# Side-chain changes in a minibinder against an RNA polymerase sigma factor

## The starting interface

The starting design was a 65-residue minibinder that laid two helices against a largely helical surface of an RNA polymerase sigma factor from the Bacteroidota/Chlorobiota group. All structures and binding effects described here were computed, and none was measured.

Target sequence: MLRVKDGDLAQLGVLFDRYSLRLYSFFVRHTGRRDVSEDLVQDVFLRILKYRASFRGDAPFTVWMYQMARNVASDHFTKWKNEHPMEEGTADRMESDDRIHDMLVEREEHRLLHKALALLTPEKREVLLLSRFEELTYEEIGKIVQAPVGTIKARVHYALKDLRRAYDELSGRRPDSAATSLNGD

Starting binder: DDRDDRDDRDNRDDRDRKKIKKKIRKIIRKAFRKYIRNKSSGSEDAEEYMRLIIFLIMIYLAVNQ

Predicted starting complex, target first:
């Protein structure tokens, strides 16, 4: 029988309840694969528990957590590229059998969005997800990816343009109708 | 002689740890899928899956030592 200190168990439980689904969604959007994303969430929480004593508190926990999430995602992309050198950023596994039933409920826009995200470079996809889906500030994102705020602003700008272009190409739509629905403008 | 047996045992122990770690991760993955389903429906079962996942994460780290 394992002995667990009440503080450690309760604290990990609070973090898991607060962040596990957000991390899962971030990884699904970033990798395009639900099975991989489930493992990556595990990897983040394993690292949180393993390295909890190393958290210095000089930055918000979310910055530290997304630094770990970035690292596990980067390791995944490196492994994946080495195994599939002709398939970069593809979303072919987003359309797995366990997602087919979801498409019957007007999920086509979600499917196209995930495919469009997969066409971005990992660097552009990352900052777009952190800024628009995780709603982190450009200063926080700069600490996570170790880049100046001006670089983050520019990268998000071009990531949005690339996403809009990719979505329009996948949908076959002209900018006047599809771009409006994609940006919510 | 004894060193040769010790080296083979060390390699076998590493393989056994990898097998156990793989099994634990599969169980965590299945529990996490159930956690996602139950959390979105507001079911009280989500908390039990969370406790199972946290317990398995702790065991995984103990095996990883």
């Amino acid at each position: 029988m394992l002995r667990v200190k009440d503080g450690d168990l309760a604290q990990l439980g609070v973090l898991f309840d607060r962040y596990s689904l957000r991390l899962y969604s971030f990884f699904v959007r970033h990798t395009g694969r639900r099975d991989v994303s489930e493992d990556l969430v595990q990897d983040v929480f394993l690292r949180i528990l393993k390295y909890r004593a190393s958290f210095r508190g000089d930055a918000p926990f979310t910055v530290w957590m997304y630094q770990m999430a970035r690292n596990v995602a980067s390791d995944h992309f490196t492994k994946w590229k080495n195994e599939h050198p002709m398939e970069e950023g593809t979303a072919d596994r987003m359309e797995s059998d366990d997602r087919i039933h979801d498409m019957l409920v007007e999920r086509e826009e979600h499917r196209l969005l995930h495919k469009a995200l997969a066409l971005l470079t990992p660097e552009k996809r990352e900052v777009l997800l952190l800024s628009r889906f995780e709603e982190l500030t450009y200063e926080e994102i700069g600490k996570i990816v170790q880049a100046p705020v001006g670089t983050i602003k520019a990268r998000v700008h071009y990531a949005l343009k690339d996403l809009r272009r990719a979505y329009d190409e996948l949908s076959g739509r002209r900018p006047d109708s599809a771009a409006t629905s994609l940006n919510g403008d | 002689d004894d060193r040769d047996d010790r080296d083979d045992r060390d390699n076998r122990d590493d393989r056994d740890r990898k097998k156990i770690k793989k099994k634990i991760r599969k169980i965590i993955r299945k529990a996490f899928r159930k956690y996602i389903r139950n959390k979105s429906s507001g079911s009280e079962d989500a908390e039990e899956y969370m406790r199972l996942i946290i317990f398995l994460i702790m065991i995984y780290l103990a095996v990883n030592q």

On binder helix 1, R25, R29 and R33 formed salt bridges with target D43, D39 and E38, respectively, and K39 paired with target D17. Binder F32 lay among target F16, Y24, E38 and V41, flanked by its neighbours Y35 and I36. Helix 2 covered a mostly nonpolar strip that included target L9, L12, F16, L46 and L49. Each step was compared with the parent, the best design up to that point.

## The end of helix 2 and the aromatic pocket

Step 1 introduced I57V/L61F/N64A, and predicted binding was much weaker. Binder V57 still touched target L46, while F61 kept target L49 and K50 but exchanged L46 for V4. Position 64 made no lasting contact in either form. The shorter valine or the bulkier ring may have fitted this strip poorly, but their effects were not separated.

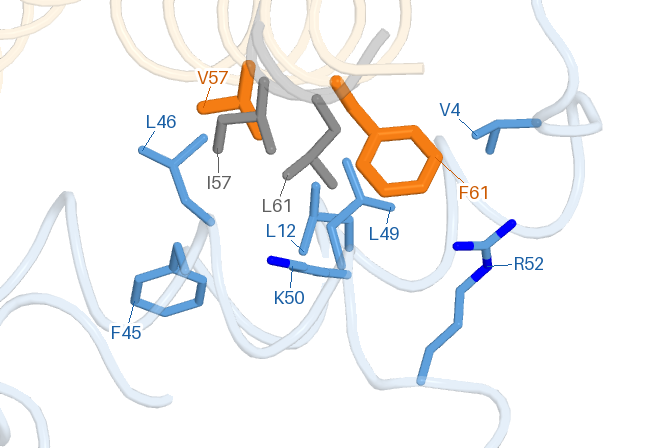
I57V and L61F near target V4, L46, L49 and K50, with old side chains in gray, new ones in orange and target residues in blue. Each close-up shows one of several predicted models, with close polar atoms joined by dashes; the discussion ignores those that don't recur across predictions.

In step 2, F32A was expected to reduce affinity greatly. The binder could no longer be placed on the target with confidence. Alanine cannot span the space that the ring had occupied among target F16, Y24, E38 and V41, which suggests that this packing anchored helix 1.

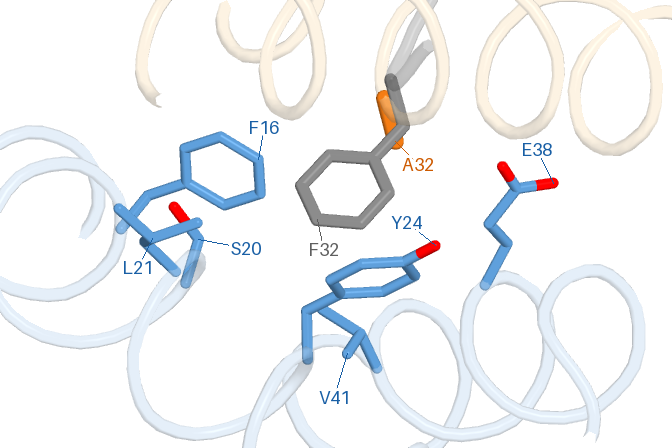
F32A among target F16, Y24, E38 and V41.

## The acidic patch and the middle of helix 1

With R29K/E47N in step 3, the modelled interface improved. Binder K29 retained the salt bridge to target D39 and the packing against E38, adding packing against D35 and D39 and a hydrogen bond to the D35 backbone. Position 47 had no persistent target contact before or after. The closer fit of lysine is a plausible explanation, although it was not tested alone. This variant became the parent.

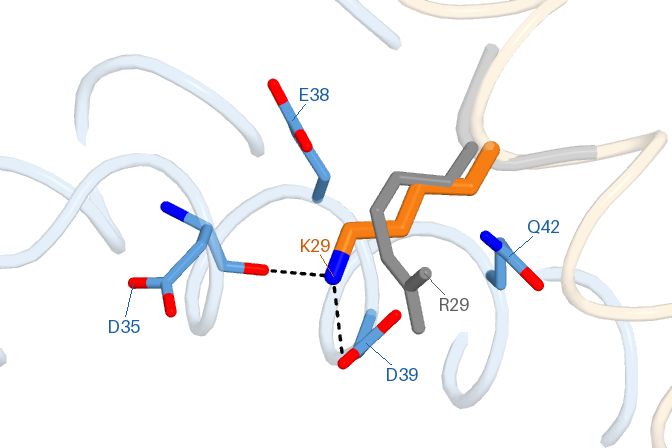
R29K beside target D35, E38 and D39.

Step 4, I28V, left predicted binding essentially unchanged. Both side chains rested against target Q42, so the extra carbon of isoleucine appeared to matter little. The parent was retained.

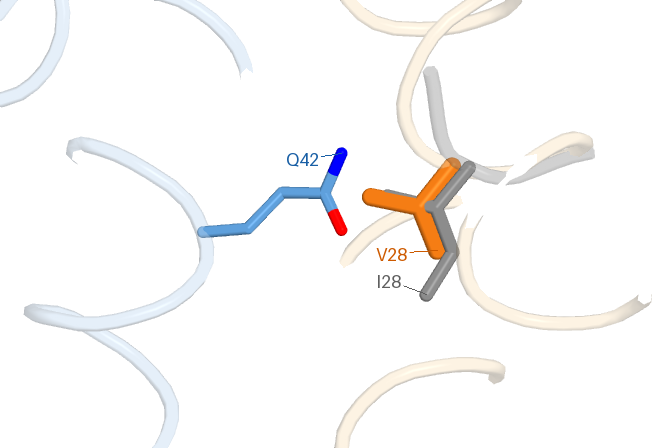
I28V next to target Q42.

The F32W/Y35H variant of step 5 was predicted to bind far worse. Binder W32 gained contacts with target S20 and L21, including a hydrogen bond to S20, but lost V41. Binder H35 hydrogen-bonded to target D17 and gave up the tyrosine's packing on F16 and L21. Nearby, binder K39 gained a hydrogen bond to the D17 backbone but left target L21, and binder I36 left target Y24. The new polar contacts apparently did not repay the disturbed packing.

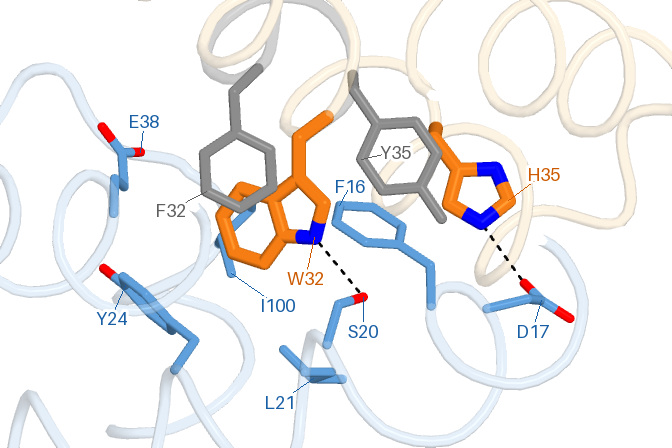
F32W and Y35H with target F16, D17, S20, L21 and Y24.

Step 6 tested R25M/R33K, and the modelled interface deteriorated sharply. No reliable binding mode emerged. Binder R25 had paired with target D43, hydrogen-bonded to Q42 and the D39 backbone, and leaned on Q42 and L46. Methionine cannot supply that polar network, and lysine at 33, though still positive, has less reach than the arginine that met target E38. Either change could have contributed.

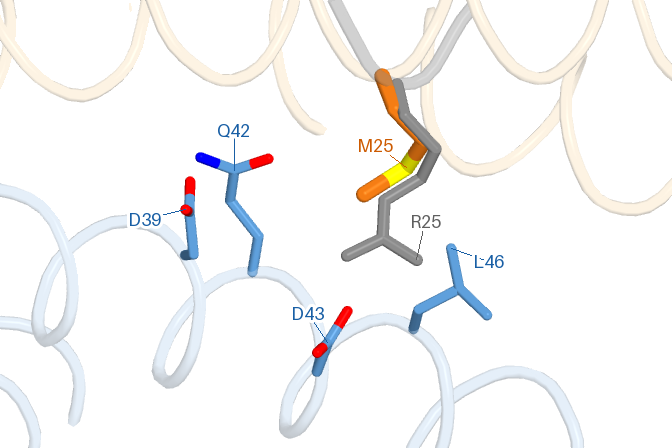
R25M near target D39, Q42, D43 and L46.

R25Y/F32L/K39L, in step 7, also gave much weaker predicted binding, and the binder's placement became uncertain. The mutations removed the charges facing target D43 and D17 together with the ring beside target F16 and Y24, so no single cause could be assigned.

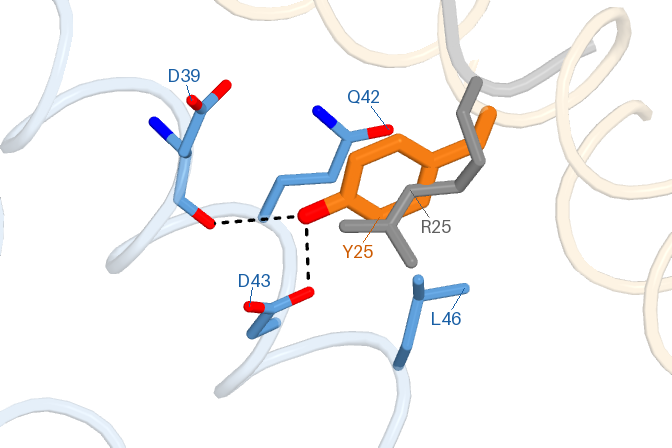
R25Y facing target D39, Q42, D43 and L46.

In step 8, K29R/R33S/N64F was expected to reduce affinity substantially. The restored binder R29 kept the salt bridge to target D39 but lost the lysine's contacts with D35. Binder S33 offered target E38 a hydrogen bond in place of a salt bridge and packing. N64 had only grazed target K50, and F64 found no stable partner. A looser hold on the acidic patch probably contributed.

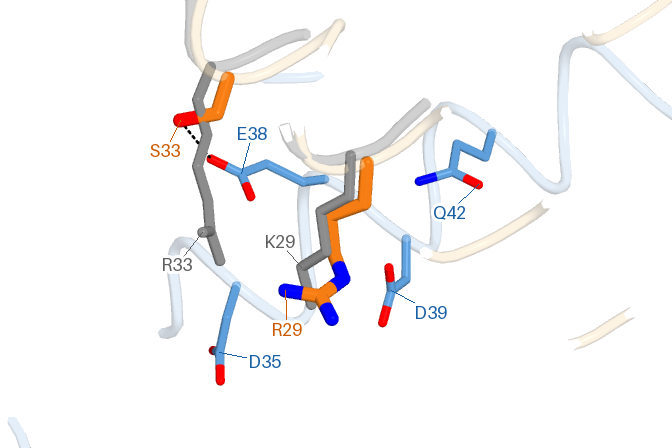
K29R and R33S opposite target D35, E38 and D39.

Step 9 changed one residue, R25I, and the variant was predicted to bind far worse. It had no dependable position on the target. A short, branched hydrocarbon can neither pair with target D43 nor donate hydrogen bonds to Q42 and the D39 backbone, which points to the importance of the arginine's polar end.

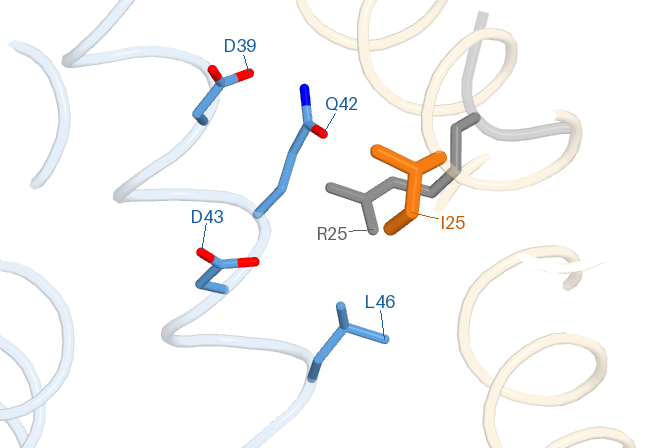
R25I alongside target D39, Q42, D43 and L46.

After F32V/M58K in step 10, the modelled interface deteriorated severely, leaving no well-defined complex. Valine probably underfilled the pocket at target F16 and Y24, as alanine had. Binder K58 also put a charge where methionine had touched target L9 and L49, a possible further cost.

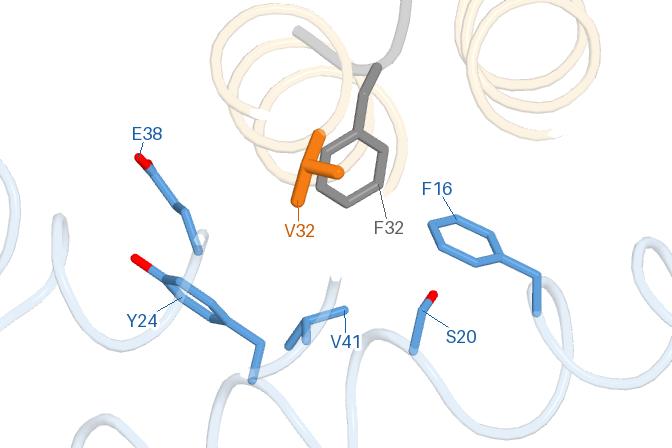
F32V among target F16, Y24, E38 and V41.

For K29Y/R33K/I53V in step 11, predicted binding was far weaker. The binder's location was unresolved, so the new contacts could not be assessed. The mutations removed the charge that met target D39, altered the partner of E38 and shortened the side chain on F16.

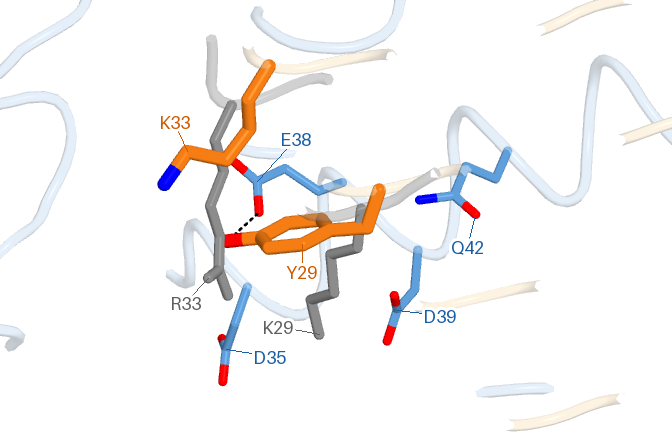
K29Y and R33K near target D35, E38 and D39.

R33E, in step 12, was expected to reduce affinity by a wide margin. Binder E33 still lay against target E38, but like charges now stood close together where there had been a salt bridge. Lost attraction and added repulsion are the likely causes.

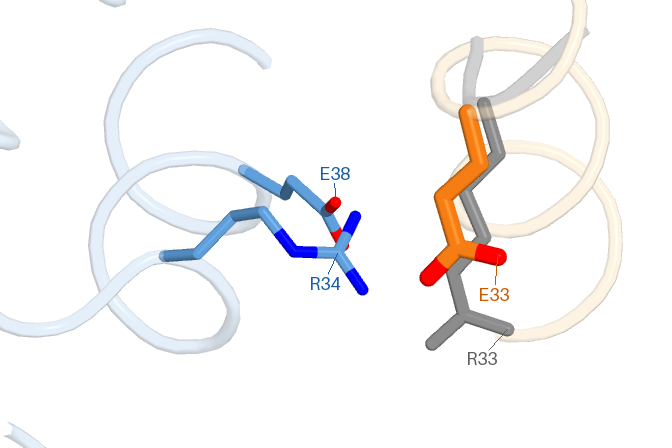
R33E beside target R34 and E38.

## The rim of the aromatic pocket

In step 13, I36K was expected to enhance affinity. The isoleucine had touched only target Y24. Lysine kept that contact, extended it to L21, hydrogen-bonded to Y24 and formed a salt bridge with E38. Binder F32 also gained packing on target L21, and binder I54 on target F16. Lysine seems suited to this rim because its carbon chain can cover nonpolar surface while its amine reaches an acid. The mutation was carried forward.

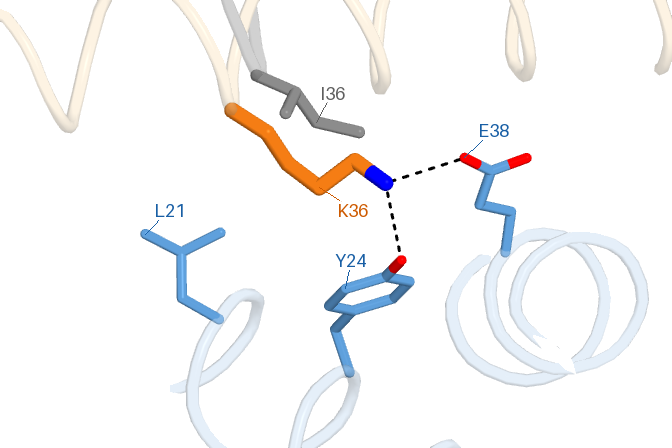
I36K with target L21, Y24 and E38.

The I53F variant of step 14 was predicted to bind about as well as the parent, and was not kept. The ring reached beyond target F16 to Q42 and F45, while binder F32 picked up target S20 and binder M58 target L49. However, binder R25 and K29 lost packing on target L46 and D39, respectively. These changes may have cancelled out.

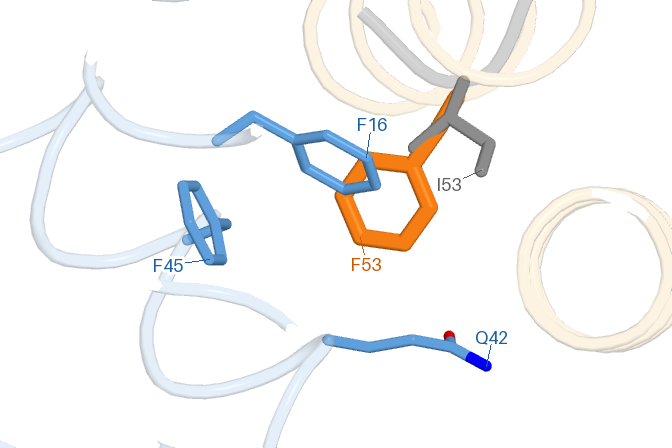
I53F among target F16, Q42 and F45.

## Charged and nonpolar contacts along both helices

Step 15 combined K29E/R33K, and predicted binding was much weaker. No convincing complex was obtained. Glutamate at binder position 29 would face target D35, E38 and D39, making repulsion a reasonable explanation, though the share due to R33K was unknown.

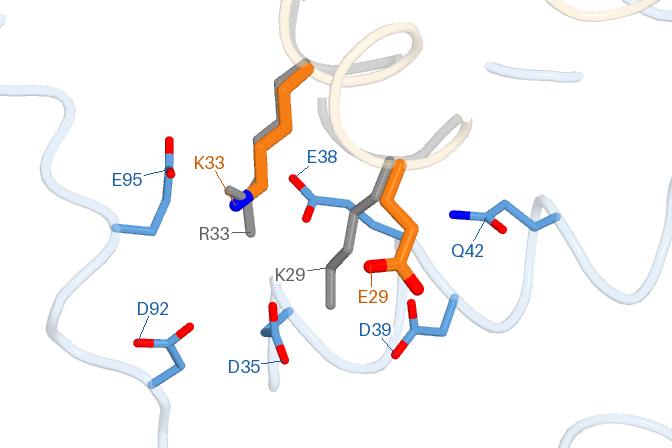
K29E and R33K, overlaid on the parent's pose, near target D35, E38 and D39.

With K29A/R33M/Y35F in step 16, the modelled interface deteriorated greatly, and the binder again lacked a trustworthy placement. The new side chains could not reproduce the salt bridges to target D39 and E38 or the hydrogen bond from binder Y35 to target D17. Their combined loss may account for the result.

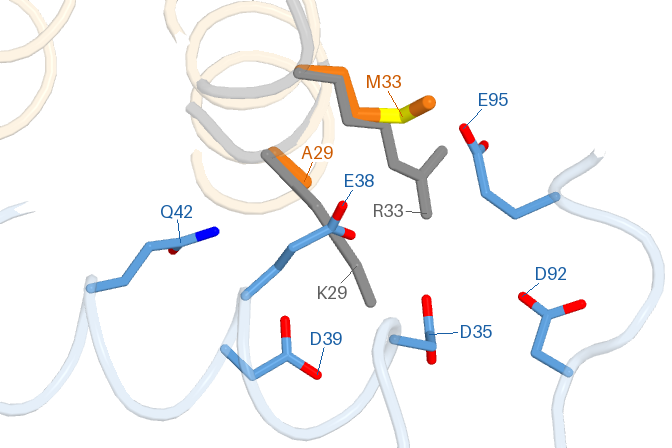
K29A and R33M, overlaid on the parent's pose, opposite target D35, E38 and D39.

The M50K/R51N/M58A variant of step 17 was predicted to bind better. Binder K50 preserved the methionine's packing on target G13, F16 and D17 and added a salt bridge to D17. Position 51 remained without a regular partner, A58 still touched target L9, and binder L61 lost contact with target L2. The new ion pair is the most evident explanation, but it was not isolated. All three mutations entered the parent.

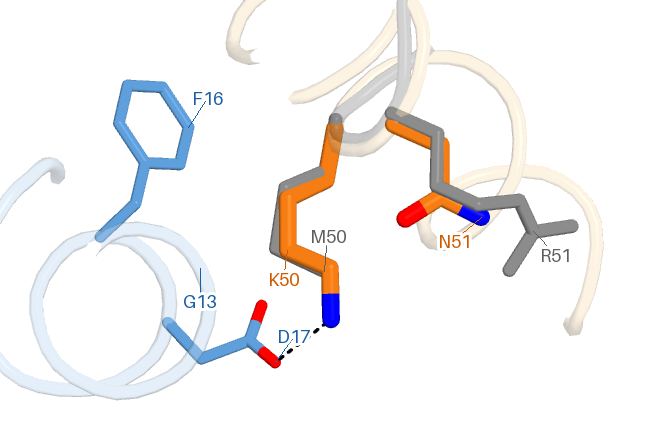
M50K and R51N near target G13, F16 and D17.

In step 18, R25Y/Y35F/I54M gave weaker predicted binding. Binder Y25 preserved much of the arginine's packing and backbone hydrogen bonding, but met target D43 through a hydrogen bond instead of a salt bridge. Binder F35 lost the hydrogen bond to target D17, and M54 lost target L9. Elsewhere, binder K29 and I57 gained contacts with target Q42 and L12, while K29 and F32 lost packing on target D35 and L21, respectively. Tyrosine at 25 was thus compatible with a defined complex here, although the weaker polar pairing may have been costly.

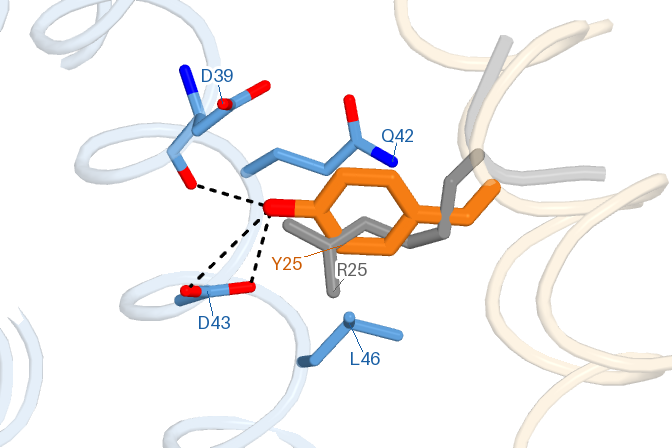
R25Y against target D39, Q42, D43 and L46.

## The final interface

The best design was that of step 17, carrying R29K/I36K/E47N/M50K/R51N/M58A. It had a confidently modelled interface and was predicted to bind far better than the starting design.

Final binder: DDRDDRDDRDNRDDRDRKKIKKKIRKIIKKAFRKYKRNKSSGSEDANEYKNLIIFLIAIYLAVNQ

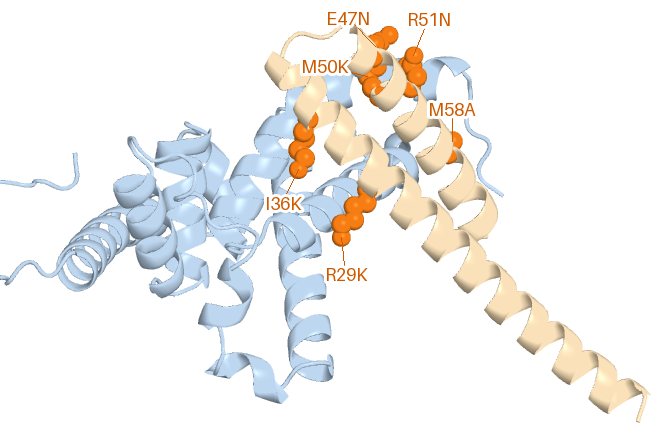
The final complex, with the target in pale blue, the binder in pale orange and side chains that differ from the start as orange spheres.

The predictions favor a nonpolar centre bordered by long, positive side chains. At the centre, they favor phenylalanine at binder position 32, against target F16, L21, Y24 and V41, with Y35 beside it. Around it, they favor R25 for target D43 and Q42, K29 for D35 and D39, and R33 for D35 and E38. Lysine suited binder positions 36 and 50, where it could pack while reaching target E38 and D17, respectively, although only I36K was tested alone. Binder I54, I57 and L61 covered the target's leucine-rich strip, while positions 28 and 53 tolerated changes in size and 58 accepted alanine.

The predictions argue against alanine at 32, isoleucine at 25 and negative charge facing the acidic patch. With less certainty, because several mutations came together, they also disfavor other replacements of R25, F32 or R33, and trading central packing for extra hydrogen bonds.